Substitutions in a nanobody modelled against an antitoxin

The surface of the antitoxin covered by the starting nanobody ran from a histidine-bearing loop and a neighbouring strand, along a helical stretch of mixed acidic and nonpolar residues, to a further helix and the C-terminal tail.

Target sequence: MEAISYTKARNNFADIMERVCVDHTSVVVTRQKQKPVVIMSLEDYNAMEETLYLLKSPKNAARLKRAINDFEANKNFKTMSL

Starting binder sequence: QVQLVESGGGLVQAGGSLRLSCAASGSIFSTNVMGWYRQAPGKQRELVAAISSLGLTVYADSVKGRFTISRDNAKNTVYLQMNSLKPGDTAVYYCNLILPKGKEREYYWGQGTQVTVSS

Here is the predicted structure of the unmutated complex.
Amino acid sequence: MEAISYTKARNNFADIMERVCVDHTSVVVTRQKQKPVVIMSLEDYNAMEETLYLLKSPKNAARLKRAINDFEANKNFKTMSL
Amino acid sequence: QVQLVESGGGLVQAGGSLRLSCAASGSIFSTNVMGWYRQAPGKQRELVAAISSLGLTVYADSVKGRFTISRDNAKNTVYLQMNSLKPGDTAVYYCNLILPKGKEREYYWGQGTQVTVSS
Repeated sequence: MEAISYTKARNNFADIMERVCVDHTSVVVTRQKQKPVVIMSLEDYNAMEETLYLLKSPKNAARLKRAINDFEANKNFKTMSL
Repeated sequence: QVQLVESGGGLVQAGGSLRLSCAASGSIFSTNVMGWYRQAPGKQRELVAAISSLGLTVYADSVKGRFTISRDNAKNTVYLQMNSLKPGDTAVYYCNLILPKGKEREYYWGQGTQVTVSS
């Protein structure tokens, strides 16, 4: 996760918002004497939370088992809808 | 592509501790979920713990209070601290990375590391 200073974030805020949304990245803003914050797209945040939720489901465990079998058949990765 | 390198498995006595590490390299979106799964002989692979790039965690009920997942985002590395180990924790532990892409998710797996808990 990329980290940038508060001053850089303030001076480039619109560009940072565009970059996190277009590139599907997240940026940590560091601040002196204050806790850091994260900037990310709402869409990516929701997708990540949904992924964690779906990992708990036995139905999704069965779909994940299929992706493992395809990987072991010498495929680099597998995409699937959940 | 993405490569996952696991370390830290081995033989440990019941009640002992072990720390697993998994480093991810390659073309990785900073928004991701990393985790640990395990598979004992004759059983289905099951989730142990997962952690998002924001630090949000999930745990299997069987490991809550005993295992702690953590990550170092700068190194794209996930850790599993396993305490109070039981013989039933014996399994191959697999590192996993998920890149969430809306309806389609890219899944990456390590080769696995053996954890054996002797009584």

All structures and effects on binding were computed, and none was measured. Residues were numbered sequentially along each chain, without an antibody numbering scheme. Each design was built on the best so far, termed the baseline, and compared with it.

Design 1, p.Leu54Ile, altered a CDR2 leucine that lay against target Val38, Met40, Tyr45 and Met48. Predicted affinity was essentially unchanged, and the baseline was kept. Isoleucine met the same residues, suggesting that this nonpolar patch accepted either shape.

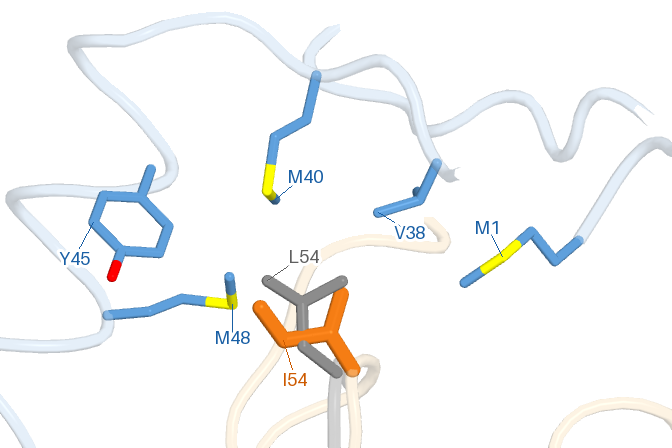
Binder p.Leu54Ile near target Val38, Met40, Tyr45 and Met48, with the old side chain gray, the new one orange and target residues blue. Each close-up shows one of several predicted models, with close polar atoms joined by dashes; the discussion ignores those that don't recur across predictions.

In design 2, p.Ala50Leu/p.Ser53Tyr, the original CDR2 residues had only grazed the target, alanine at Leu52 and Leu55, serine at Met1 and Met48. The predicted effect was neutral and neither was retained. The variant could not be placed reliably, leaving its contacts unknown.

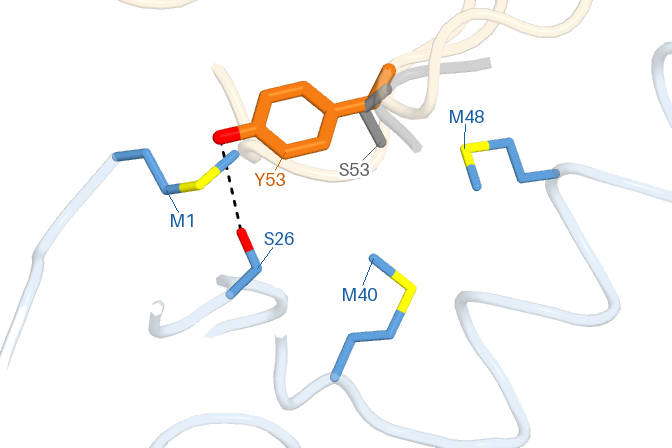
Binder p.Ser53Tyr near target Met1, Ser26, Met40 and Met48.

Design 3 carried p.Thr31Gly/p.Pro100Asn/p.Tyr108Asp. The CDR1 threonine had rested on target Met40, Asp44 and Met48; in CDR3, the proline had met target Ala47 and the tyrosine had brushed Phe77. Predicted affinity fell, and the design was discarded. Its pose was uncertain, although loss of nonpolar surface was a plausible cause.

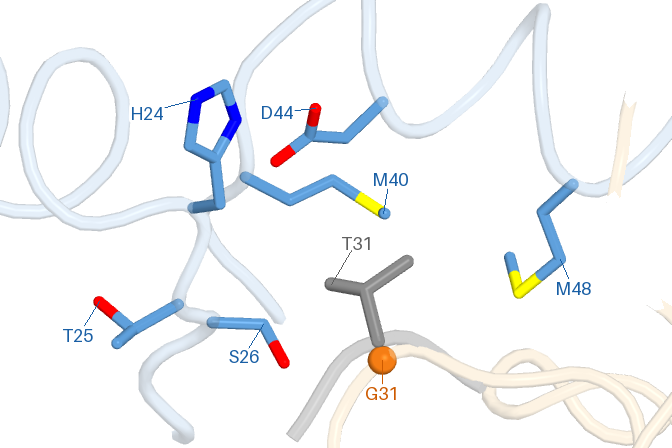
Binder p.Thr31Gly, overlaid on the earlier pose, near target Met40, Asp44 and Met48.

Design 4, p.Ser52Arg/p.Leu54Asp/p.Ile98Val, replaced residues touching target Met48 and Leu52, the patch around Met40, and Thr51 and Leu55, respectively. It was computed to be unfavorable and was dropped. No dependable pose emerged. Placing charges against nonpolar side chains may have been costly, but the substitutions were not separated.

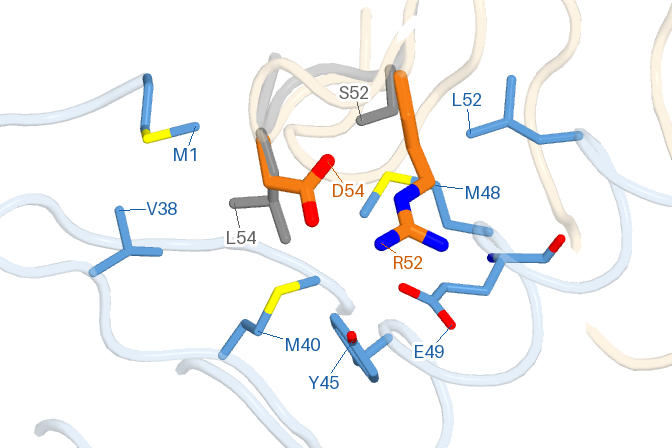
Binder p.Ser52Arg/p.Leu54Asp, overlaid on the earlier pose, near target Met40, Tyr45, Met48 and Leu52.

Design 5 was p.Phe29Tyr/p.Ser30Leu/p.Gly102Thr. In CDR1, the phenylalanine had leaned on target His24 and the serine had hydrogen-bonded to Ser26, while the CDR3 glycine had skimmed Ala47. Predicted affinity held level, so the baseline stood. Tyrosine found no lasting partner, leucine reached target Met1 and threonine reached Glu43, perhaps offsetting the lost contacts.

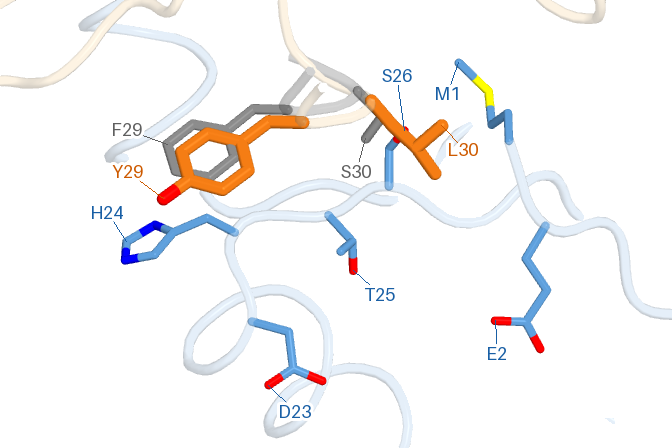
Binder p.Phe29Tyr/p.Ser30Leu near target Met1, His24 and Ser26.

Design 6, p.Ser53Gly, removed a side chain at the fringe of target Met1 and Met48. It was computed to be neutral and was not kept. The pose was unreliable, but the serine appeared to contribute little.

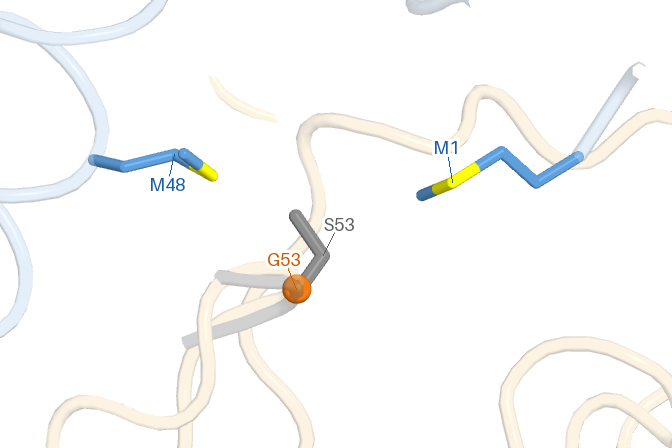
Binder p.Ser53Gly near target Met1 and Met48.

Design 7, p.Ser30Tyr/p.Arg105Pro, replaced the serine bonded to target Ser26 and a CDR3 arginine that formed a salt bridge with target Glu50 and hydrogen bonds with Thr51 and the Met80 backbone. There was no clear predicted gain or loss, and the baseline remained. The binder shifted, with tyrosine covering target Met1, Ser26, Val38 and Met40 and proline scarcely reaching Arg63. The new packing may have compensated for the arginine.

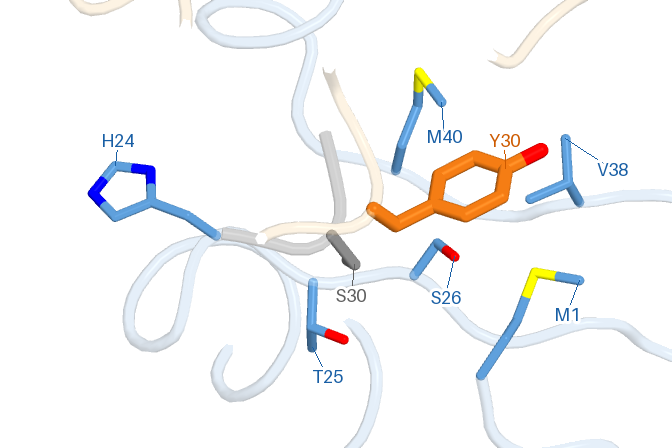
Binder p.Ser30Tyr near target Met1, Ser26, Val38 and Met40.

Design 8, p.Gly102Leu, added bulk where glycine had lightly touched target Ala47. Predicted affinity barely moved, and glycine was kept. The pose was too uncertain to interpret.

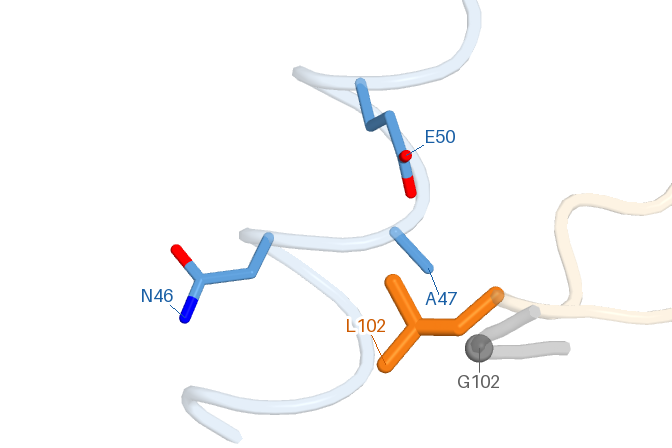
Binder p.Gly102Leu near target Asn46, Ala47 and Glu50.

Design 9, p.Tyr107Phe, removed the hydroxyl from a CDR3 ring lying against target Leu64 and Met80. Predicted affinity rose, and this became the baseline. Phenylalanine preserved both contacts and gained a backbone hydrogen bond with target Lys78. A hydroxyl is costly to bury without a partner, so the plain ring probably suited this nonpolar site better.

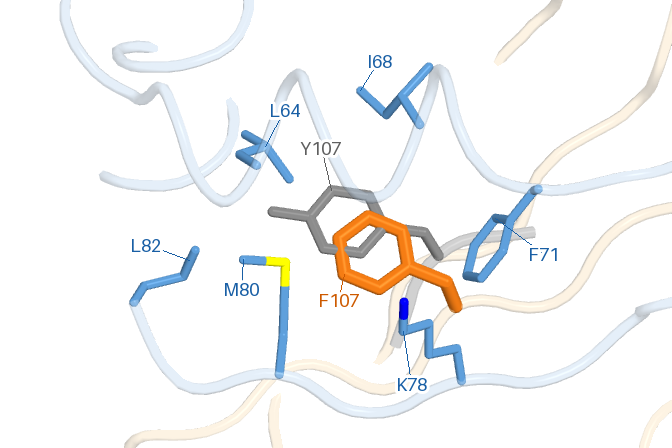
Binder p.Tyr107Phe near target Leu64, Lys78 and Met80.

Design 10, p.Lys101Arg, exchanged a CDR3 lysine that had no persistent target contact. The predicted effect was negligible, and the baseline was unchanged. Arginine likewise stayed clear of the target, consistent with that result.

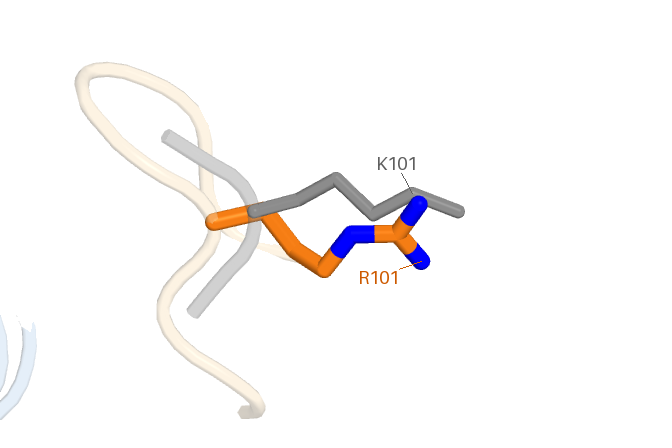
Binder p.Lys101Arg, with no target residue close enough to be drawn.

Design 11, p.Pro100Ile/p.Lys101Arg, combined the same exchange with replacement of a proline that now only grazed target Asp44 and Ala47. The pair was predicted to stabilize the complex and was adopted. Isoleucine nestled against target Asp44, Ala47, Met48 and Thr51, and arginine met His24. Binder Gly102 gained backbone hydrogen bonds to target His24 and Asp44. Because arginine alone had been neutral, isoleucine was probably needed, filling space and perhaps reshaping the loop, though the two may have cooperated.

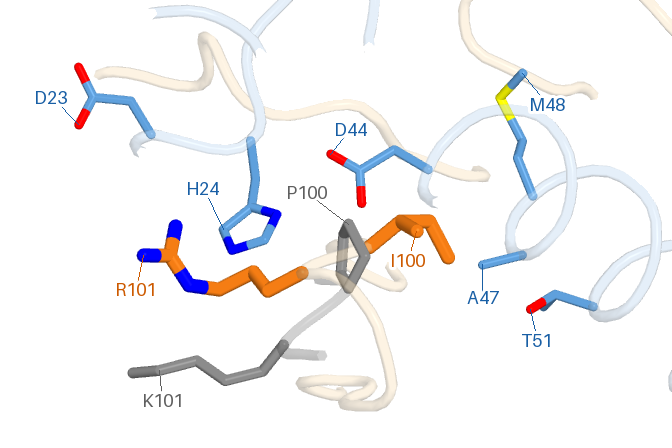
Binder p.Pro100Ile/p.Lys101Arg near target His24, Asp44, Ala47, Met48 and Thr51.

Design 12, p.Leu56Lys, changed a CDR2 leucine in contact with target Leu52. It gave a predicted gain and was carried forward. Lysine still lay along target Leu52 and added a salt bridge with Glu49. Its hydrocarbon stem and charged tip apparently matched this boundary between nonpolar and acidic surface.

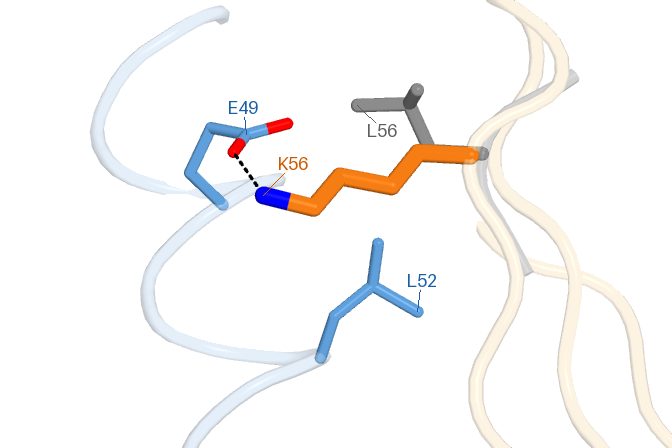
Binder p.Leu56Lys near target Glu49 and Leu52.

In design 13, p.Thr31Ile/p.Ser52Thr, the original threonine had hydrogen-bonded to target Ser26 and the His24 backbone while touching Met40 and Met48, and the serine had touched Met48. Predicted affinity stayed about the same, and neither was kept. Isoleucine extended to target Thr25 and Asp44 but lost the Ser26 hydrogen bond, and the new threonine added Leu52. Packing gained may have balanced bonding lost.

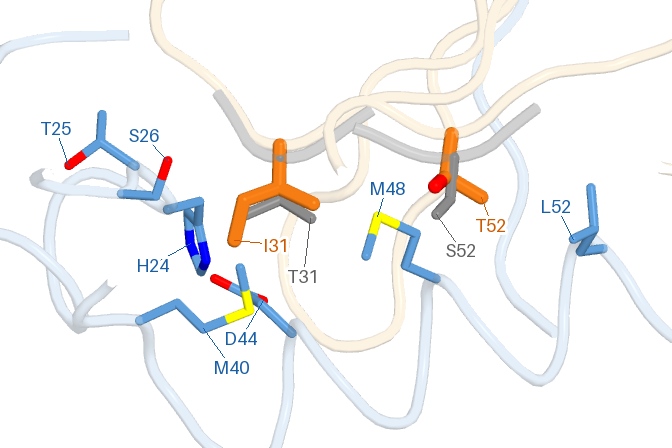
Binder p.Thr31Ile/p.Ser52Thr near target Thr25, Ser26, Met40, Asp44, Met48 and Leu52.

Design 14, p.Glu106Asp, shortened a CDR3 side chain resting on target Thr79. The computed effect was neutral, so glutamate stayed. Aspartate hydrogen-bonded to target Thr79 and touched Phe77, but these additions brought no evident predicted benefit.

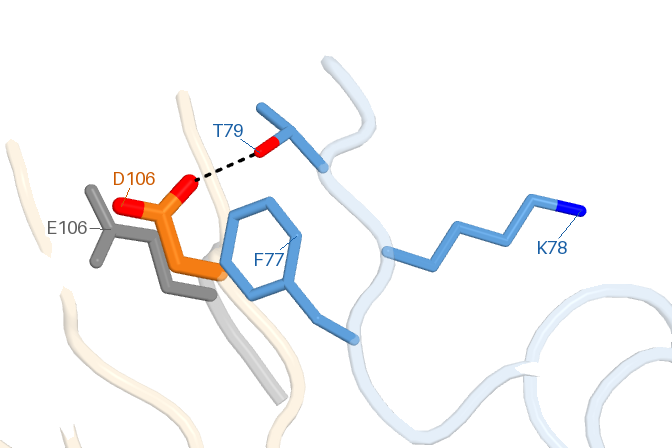
Binder p.Glu106Asp near target Phe77, Lys78 and Thr79.

Design 15, p.Gly102Thr/p.Tyr108Gly, replaced the glycine bonded to target His24 and Asp44 and the tyrosine lying on target Phe77. Predicted affinity fell sharply, and the design was rejected. The binder moved, and neither new residue held a contact. Threonine at 102 had been tolerated in design 5, before those bonds formed, so the rearranged loop may have become less accommodating. Loss of the aromatic ring could equally have been responsible.

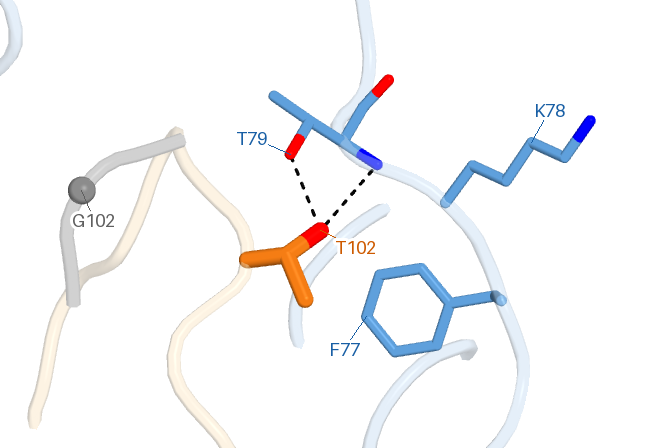
Binder p.Gly102Thr near target Phe77, Lys78 and Thr79, with the old binder overlaid on the new pose.

Design 16, p.Arg101Gln/p.Gly102Ala, altered the arginine against target His24 and the same glycine. The predicted effect was negative, and the baseline was retained. Glutamine still met target His24, whereas alanine touched Glu43 and kept the Asp44 bond but lost that to His24. Binder Thr31 also lost its backbone bond to target His24. Either the added methyl group or the removal of positive charge near acidic residues may have loosened this region.

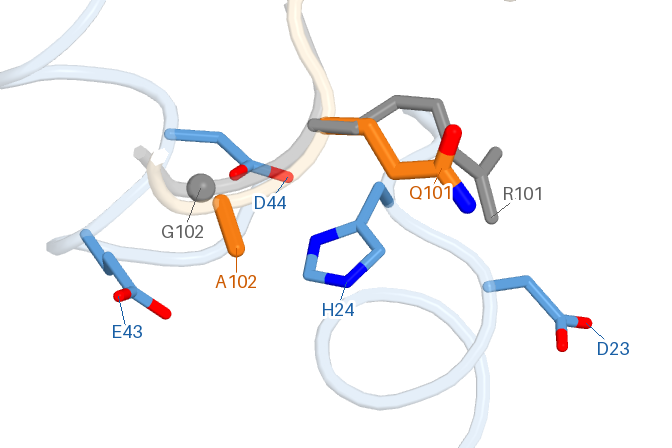
Binder p.Arg101Gln/p.Gly102Ala near target Asp23, His24, Glu43 and Asp44.

Design 17 was p.Phe29Pro/p.Thr31Ile/p.Leu99Asn. The phenylalanine now only skirted target His24 to Ser26, the threonine engaged His24, Ser26, Met40 and Met48, and the CDR3 leucine had no stable target partner. The combination was computed to be favorable and became the baseline. Isoleucine lay against target Thr25, Ser26, Met40 and Asp44, and binder Ser30 hydrogen-bonded to the side chain and backbone of target Ser26. Proline and asparagine made no steady contact and may have acted through loop shape. No single substitution could be credited, particularly as isoleucine had appeared in the neutral design 13.

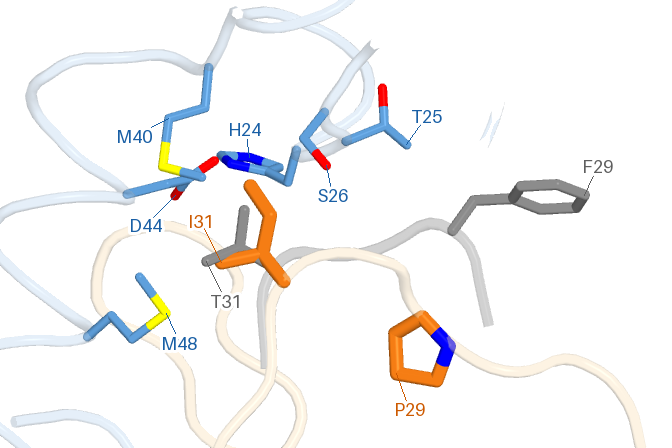
Binder p.Phe29Pro/p.Thr31Ile near target Thr25, Ser26, Met40 and Asp44.

Design 18, p.Ser30Gly/p.Ile31Asn/p.Glu104Thr, replaced that serine and isoleucine along with a CDR3 glutamate touching target Thr79. Predicted affinity was similar, and the baseline held. Glycine lost contact and threonine merely brushed the target's tail, but asparagine hydrogen-bonded to target His24, Ser26 and Asp44, possibly making up the difference.

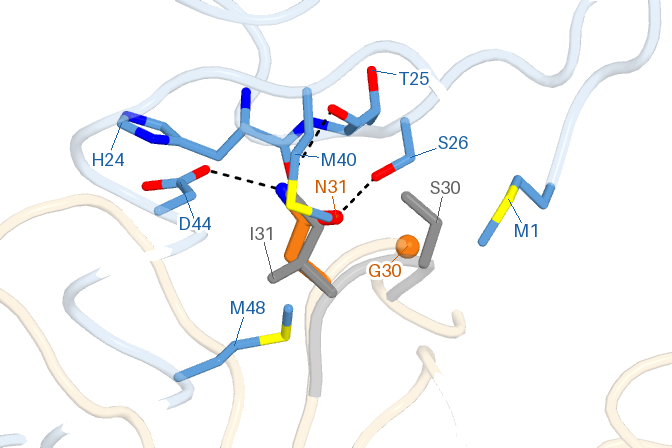
Binder p.Ser30Gly/p.Ile31Asn near target His24, Thr25, Ser26 and Asp44.

Design 19 was p.Ser53Leu/p.Arg105Asn/p.Tyr108Glu. The serine had grazed target Met48, the arginine had linked Ala47, Glu50 and Thr51 to Met80 and Leu82, and the tyrosine had rested on Phe77. The result was a predicted loss, and the design was set aside. Leucine reached target Met1, asparagine kept only the Thr51 hydrogen bond, and glutamate met Lys78 instead of Phe77. The missing salt bridge or aromatic contact could have been the cause, although design 7 had tolerated loss of the arginine in a different pose.

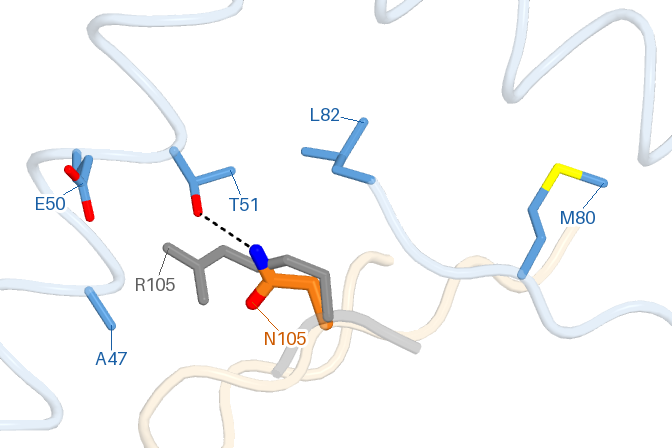
Binder p.Arg105Asn near target Ala47, Glu50, Thr51, Met80 and Leu82.

Design 17 was the best overall, with a confidently modelled interface and a large predicted gain over the start. It carried p.Phe29Pro/p.Thr31Ile/p.Leu56Lys/p.Leu99Asn/p.Pro100Ile/p.Lys101Arg/p.Tyr107Phe.

Final binder sequence: QVQLVESGGGLVQAGGSLRLSCAASGSIPSINVMGWYRQAPGKQRELVAAISSLGKTVYADSVKGRFTISRDNAKNTVYLQMNSLKPGDTAVYYCNLINIRGKEREFYWGQGTQVTVSS

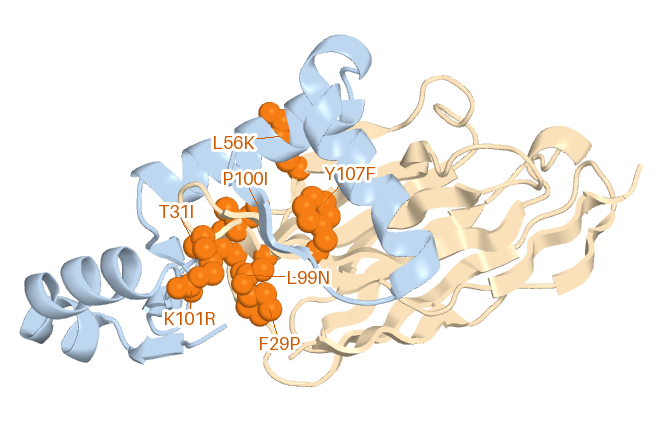
The whole final complex, with the target pale blue, the binder pale orange and side chains differing from the start shown as orange spheres.

The predictions favored nonpolar side chains over the target's nonpolar surface: phenylalanine at binder position 107 against target Leu64, Ala67 and Met80, isoleucine at 100 against Ala47, Met48 and Thr51, and leucine or isoleucine at 54 against Met40, Tyr45 and Met48. Binder framework residues Tyr37, Arg45, Leu47 and Trp109, never varied, covered target Leu55, Ile68 and Phe71. At the acidic edges, the predictions favored lysine at binder position 56 beside target Glu49, and the best design kept Arg105 paired with target Glu50. Its CDR3 backbone also bonded to the target's tail and, through Gly102, to His24 and Asp44. Binder positions 30 and 31 tolerated either packing or hydrogen bonding near target Ser26.

The changes to avoid were less certain, because every predicted loss involved several substitutions. They included charges at binder positions 52 and 54, removal of the aromatic ring at 108, and a side chain at 102 once that glycine's backbone had engaged the target.